# Designing a Two-Helix Minibinder Against an ENTH Domain-Containing Protein

The target is an ENTH domain-containing protein from Euteleostomi.

Target sequence: MRGDWGGAGARPISPPLTSLLQTVSINKAINAQEVAVKEKHARTCILGTHHEKGAQTFWSVVNRLPLSGNAVLCWKFCHVFHKLLRDGHSNVLKDSVRYKNELSDMSRMWFSA

Starting binder: DEIEEFLKLFEKIYKKAKRKVRKRQRKKAKEARKRRKKGKKDDSDSRSKGRKITRINFRRFERDFEKGQKDFRRTLQRILKRLGKKDKKKKKKR

Everything below, from the structures to the effects of each mutation, was computed with a structural model; the effects are plausible, but nobody has tested them in the lab.

## K16H/D64Q

Relative to the starting design, K16H/D64Q was predicted to strengthen the association with the target. On the binder's first helix, Lys16 had touched only the target's Phe111; His16 reached Trp110 as well. On the second helix, Asp64 lay near the target's Glu39, a like charge. Gln64 removed that charge, and its side chain hydrogen-bonded to the backbone of Val37 while touching Ala36, Val37, Trp75 and His79. Losing the clash of charges probably helped, though the two mutations were not separated. This candidate became the incumbent.

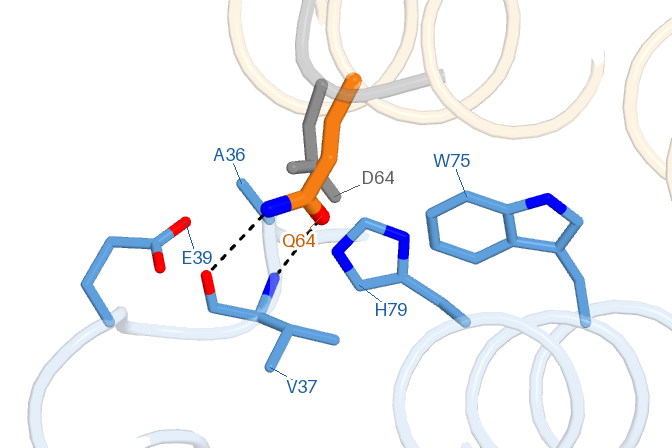
D64Q in close-up, with the old side chain in gray, the new one in orange and target residues Ala36, Val37, Glu39, Trp75 and His79 in blue. Each close-up shows one of several predicted models, with close polar atoms joined by dashes; the text goes by what most predictions agree on, which may be fewer bonds.

## L9S/H16V

With L9S/H16V on board, the binder's engagement with the target was expected to be impaired. Leu9, on helix 1, had rested against the target's Leu103 and Ser104; Ser9 held no steady contact. Val16 kept Phe111 but gave up Trp110. Both changes cost contact, perhaps because the new side chains are smaller, and the pair can't be split. The incumbent stayed.

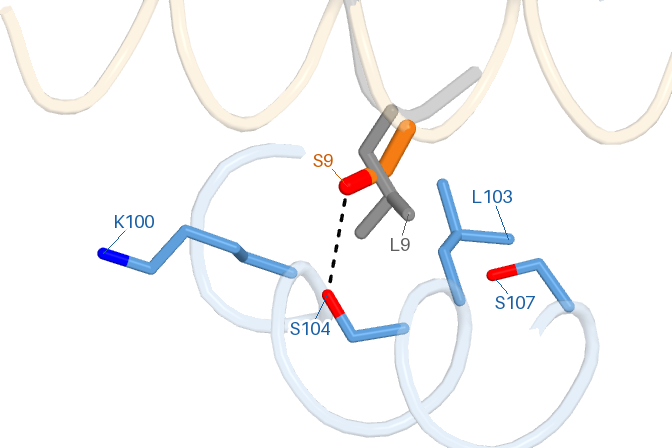
L9S beside target residues Lys100, Leu103, Ser104 and Ser107.

## F72H

The interaction between the target and the F72H variant was predicted to suffer. Phe72, on helix 2, sat against the target's His82. His72 still did, and its backbone gained a hydrogen bond to that residue. The contacts therefore don't account for the drop; one possibility is that a more polar ring is a poorer neighbor here than a greasy one. The incumbent stayed.

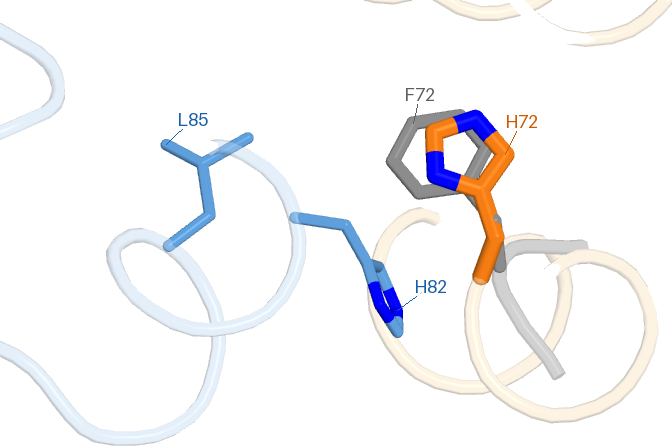
F72H near target residues His82 and Leu85.

## F65V

Relative to the incumbent, F65V was predicted to strengthen the association with the target. Phe65, on helix 2, touched the target's Trp75, and the much smaller Val65 still did. Elsewhere, the binder's Tyr14 gained a hydrogen bond to His79 and Phe61 reached Lys76, while Ala17 lost Trp110 and Gln25 lost its hydrogen bond to Glu34. The smaller side chain may simply fit better, but this mix of gains and losses doesn't prove it. F65V was carried forward in the new incumbent.

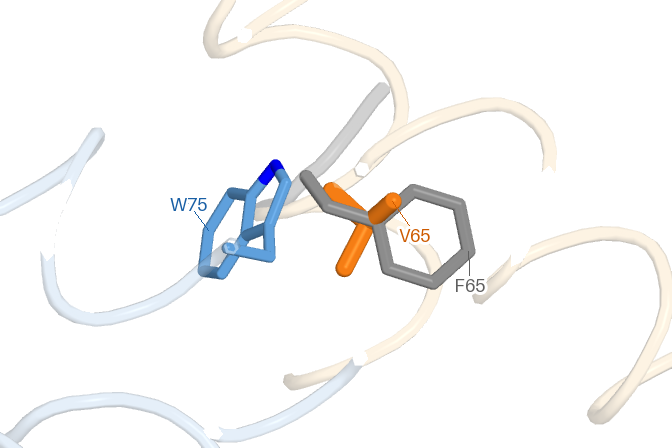
F65V against the target's Trp75.

## I13L/R24H

If the binder took on I13L/R24H, its engagement with the target would likely be preserved. Ile13, mid-helix 1, had touched Leu103, Met106 and Ser107; Leu13 kept Met106 and swapped the others for Cys74 and Cys78. Arg24 had a salt bridge with the target's Glu34, which His24 replaced with a hydrogen bond. Leucine is as greasy as isoleucine, which may be why the shift was tolerated. The incumbent stayed.

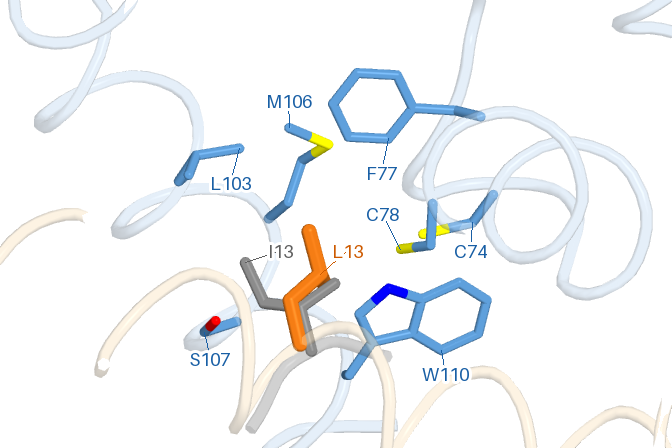
I13L among target residues Cys74, Phe77, Cys78, Leu103, Met106, Ser107 and Trp110.

## K20A

The interaction between the target and the K20A variant was predicted to be essentially unaffected. Lys20, on helix 1, lay along the target's Trp110; Ala20 only grazed Trp110 and Ala71. Tyr14 also lost its hydrogen bond to His79. The long, charged side chain was apparently contributing little. The incumbent stayed.

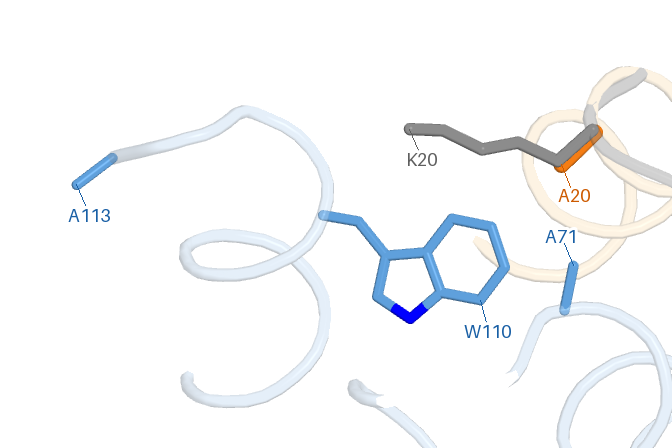
K20A near target residues Ala71, Trp110 and Ala113.

## F6M/K18A

Relative to the incumbent, F6M/K18A was not predicted to alter the association with the target appreciably. Phe6, near the start of helix 1, was surrounded by the target's Phe81, Leu93, Ser96, Val97, Lys100 and Leu103. Met6 kept all but Leu93, plausibly because it is also large and hydrophobic. Residue 18 brushed Trp75 both before and after. The incumbent stayed.

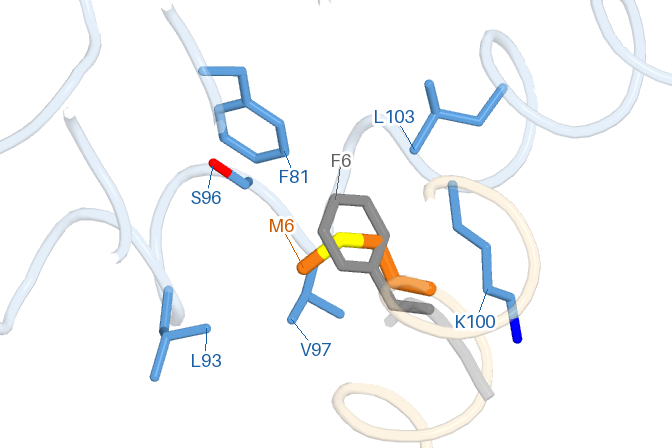
F6M with target residues Phe81, Leu93, Ser96, Val97, Lys100 and Leu103.

## F6M/F61P

If the binder took on F6M/F61P, its engagement with the target would likely be impaired. Met6 lost Leu93 and Lys100 this time. On helix 2, Phe61 had spanned Glu34, Val35, Ala36, Val72, Trp75 and Lys76, whereas Pro61 kept only Val35 and Trp75. Proline also tends to disrupt helices. Since F6M had been tolerated alongside K18A, F61P is the likelier culprit, though it was never tried alone. The incumbent stayed.

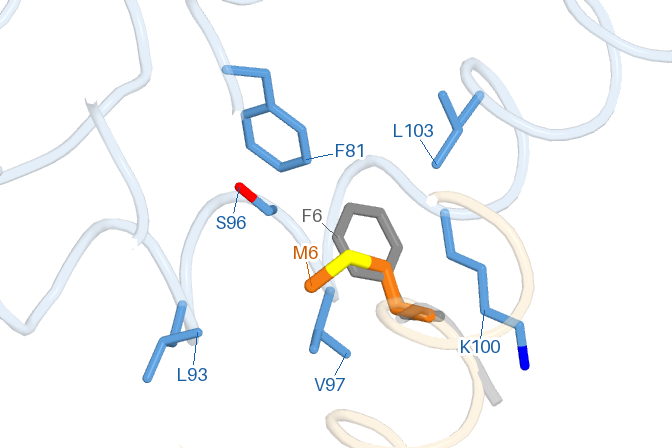
F6M, from the F6M/F61P candidate, with target residues Phe81, Leu93, Ser96, Val97, Lys100 and Leu103.

## K12E/D71E

The interaction between the target and the K12E/D71E variant was predicted to be about as strong as before. Lys12, on helix 1, gave up its contact with Phe111 when it became Glu12. On helix 2, Asp71 and Glu71 alike only skimmed His82, and both carry a negative charge. Neither position seemed to bear much weight in this pairing. The incumbent stayed.

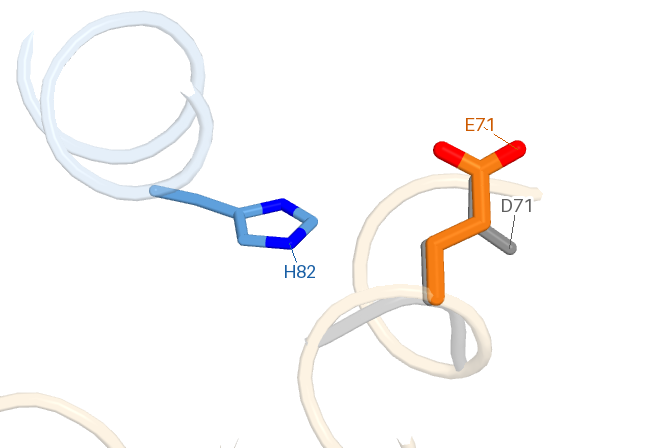
D71E near the target's His82.

## F61M/F72L

Relative to the incumbent, F61M/F72L was predicted to leave the association with the target about the same. Met61 held Glu34, Val35, Ala36 and Val72 but released Trp75 and Lys76. Leu72 stayed against His82. Both replacements are sizeable and hydrophobic, which may be why the pair was tolerated. The incumbent stayed.

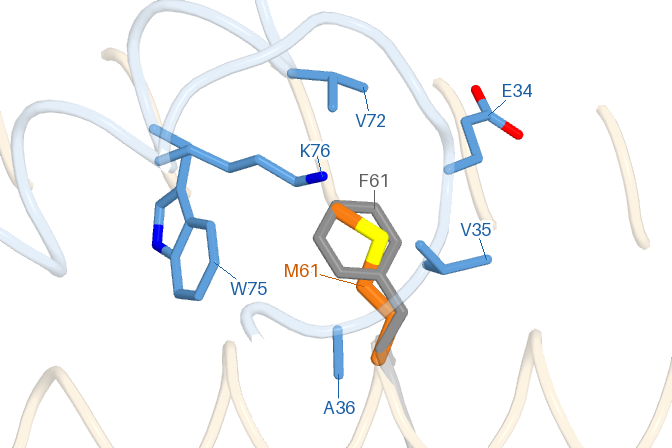
F61M among target residues Glu34, Val35, Ala36, Val72, Trp75 and Lys76.

## F6H/F58R

If the binder took on F6H/F58R, its engagement with the target would likely be preserved. His6 lost the hydrophobic contacts with Phe81, Leu93 and Leu103, but formed hydrogen bonds to Ser96, at both its side chain and its backbone. Those may have offset the loss. On helix 2, Phe58 had only grazed Glu34, and Arg58 held no steady contact. The incumbent stayed.

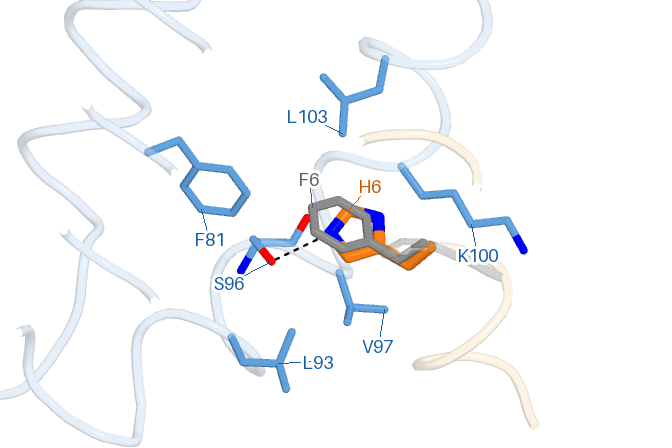
F6H with target residues Phe81, Leu93, Ser96, Val97, Lys100 and Leu103.

## L9Y/Q64K

The interaction between the target and the L9Y/Q64K variant was predicted to suffer. Tyr9 kept Ser104 and found Lys100, but lost Leu103. Lys64 merely grazed Ala36, giving up Val37, Trp75, His79 and the hydrogen bond to Val37's backbone. Losing Gln64's contacts is a reasonable explanation, but the pair leaves it unproven. The incumbent stayed.

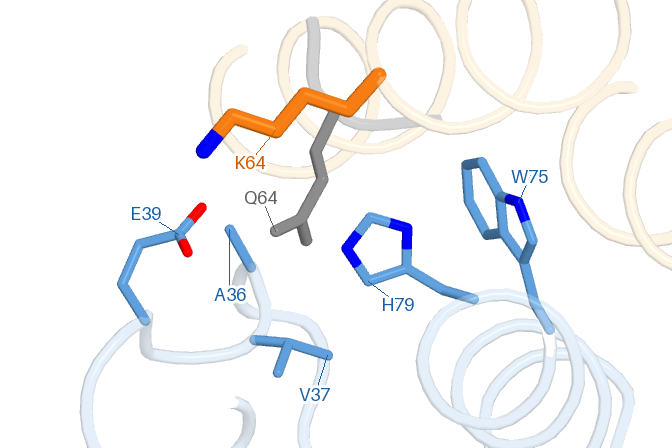
Q64K near target residues Ala36, Val37, Glu39, Trp75 and His79.

## L9A

Relative to the incumbent, L9A was not predicted to change the association with the target noticeably. Ala9 barely met Leu103 and Ser104, where Leu9 had rested firmly, while Ala17 regained Trp110. Leucine's extra bulk seems dispensable here, so the losses seen with L9S and L9Y may owe something to their partner mutations. The incumbent stayed.

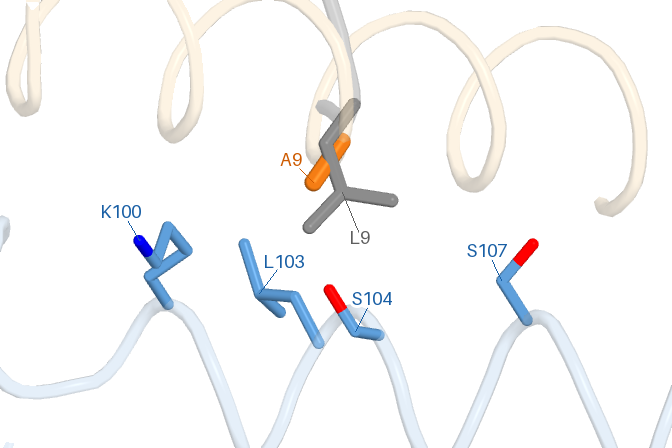
L9A near target residues Lys100, Leu103, Ser104 and Ser107.

## V21Y/F72S

If the binder took on V21Y/F72S, its engagement with the target would likely be severely impaired. Val21, on helix 1, had touched Ala71, Val72 and Trp75; Tyr21 kept only Val72. Ser72 still met His82, but with a small, polar side chain. Tyrosine may be too bulky for valine's place, although the shares of the two mutations are unknown. The incumbent stayed.

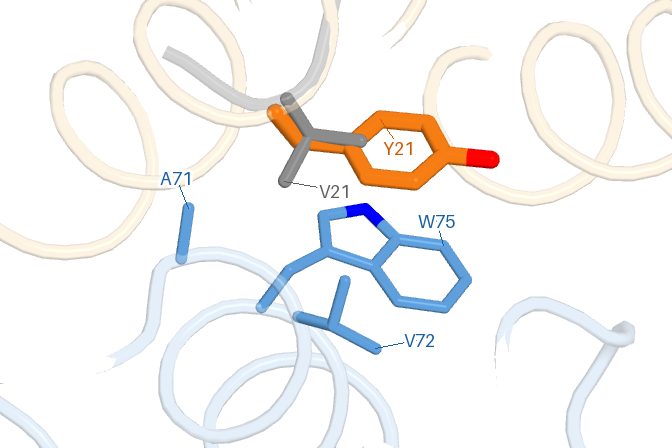
V21Y beside target residues Ala71, Val72 and Trp75.

## R24H

The interaction between the target and the R24H variant was predicted to be nearly unaffected. As in the earlier pair, the salt bridge from Arg24 to Glu34 gave way to a hydrogen bond from His24. A polar link to Glu34 remained, which may be enough. The incumbent stayed.

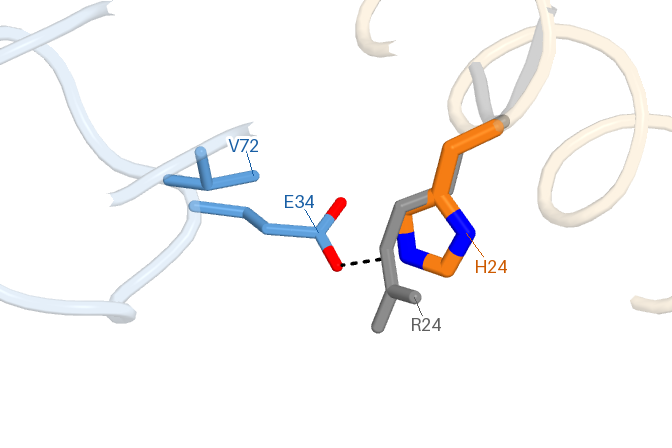
R24H near target residues Glu34 and Val72.

## I13L/K18I

Relative to the incumbent, I13L/K18I was predicted to leave the association with the target much as it was. Leu13 again moved to Cys74, Cys78 and Met106. Ile18 settled on Trp75, which Lys18 had only brushed, yet this added hydrophobic contact brought no predicted gain. Small losses elsewhere, such as Phe61's contact with Lys76, may have balanced it. The incumbent stayed.

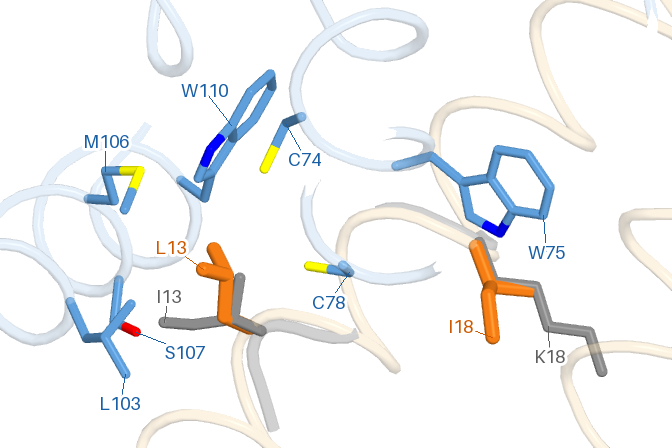
I13L/K18I with target residues Cys74, Trp75, Cys78, Leu103, Met106, Ser107 and Trp110.

## I3D/G68A

If the binder took on I3D/G68A, its engagement with the target would likely be enhanced. At the start of helix 1, Asp3 still touched Leu93, as Ile3 had. On helix 2, Gly68 had only grazed His79 and His82, while Ala68 settled on Trp75. That new contact is a plausible source of the gain, but the mutations came together, and nothing in the contacts shows what Asp3 added. This candidate became the incumbent.

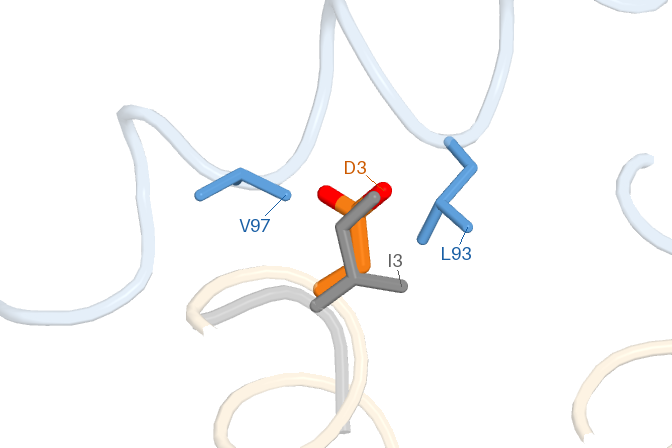
I3D near target residues Leu93 and Val97.

## K28L

The interaction between the target and the K28L variant was predicted to be largely unaffected. Lys28, toward the end of helix 1, both touched Glu34 and formed a salt bridge with it. Leu28 kept the touch and lost the salt bridge, which suggests that this charge pair adds little. The incumbent stayed.

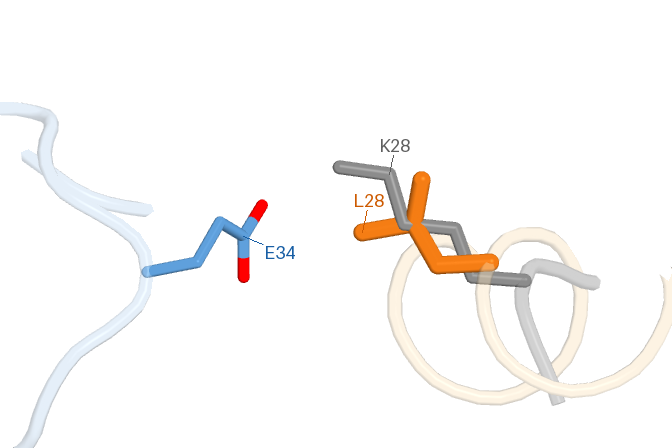
K28L beside the target's Glu34.

## The final design

The overall best is the I3D/G68A candidate, which also carries K16H, D64Q and F65V. It was predicted to bind far better than the starting design.

Final binder: DEDEEFLKLFEKIYKHAKRKVRKRQRKKAKEARKRRKKGKKDDSDSRSKGRKITRINFRRFERQVEKAQKDFRRTLQRILKRLGKKDKKKKKKR

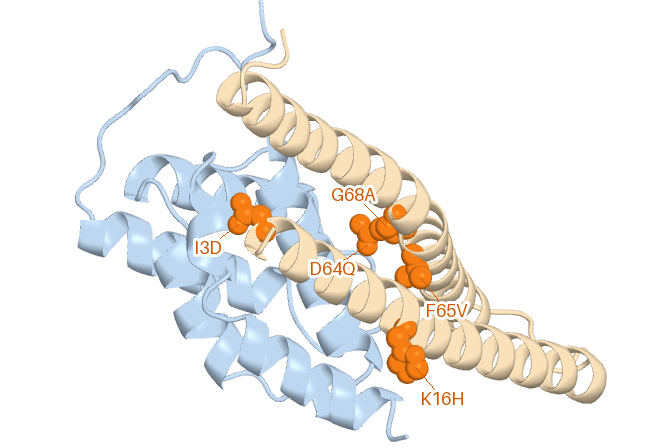
The whole complex, with the target in pale blue, the binder in pale orange and the side chains that differ from the start as orange spheres.

## What this target wants from a binder

The predictions favor two helices that close around the target's Trp75. From helix 1, Val21 and Ala17 meet it; a compact hydrophobic residue looks best at 21, since the candidate with tyrosine there fell furthest, albeit alongside F72S. From helix 2, small side chains suit positions 65 and 68: valine beat phenylalanine at 65 on its own, while alanine at 68 improved the design only in company with I3D.

Position 61 wants a large, flexible or aromatic hydrophobic residue; methionine was tolerated, and proline is best avoided. Position 72 favors a hydrophobic side chain: leucine passed in a pair, histidine alone did worse, and serine was part of the steepest drop. At 64, a neutral glutamine that can hydrogen-bond to Val37's backbone looks better than a charge, whether aspartate or lysine, though each comparison involved a second mutation.

Other positions are more forgiving. Position 6 accepted methionine and histidine in pairs that held steady, position 13 accepted leucine, and position 9 accepted alanine. Near Glu34, neither Arg24 nor Lys28 needed its salt bridge when changed singly. Histidine at 16, facing Trp110 and Phe111, is worth keeping, with the caution that it was never tested alone.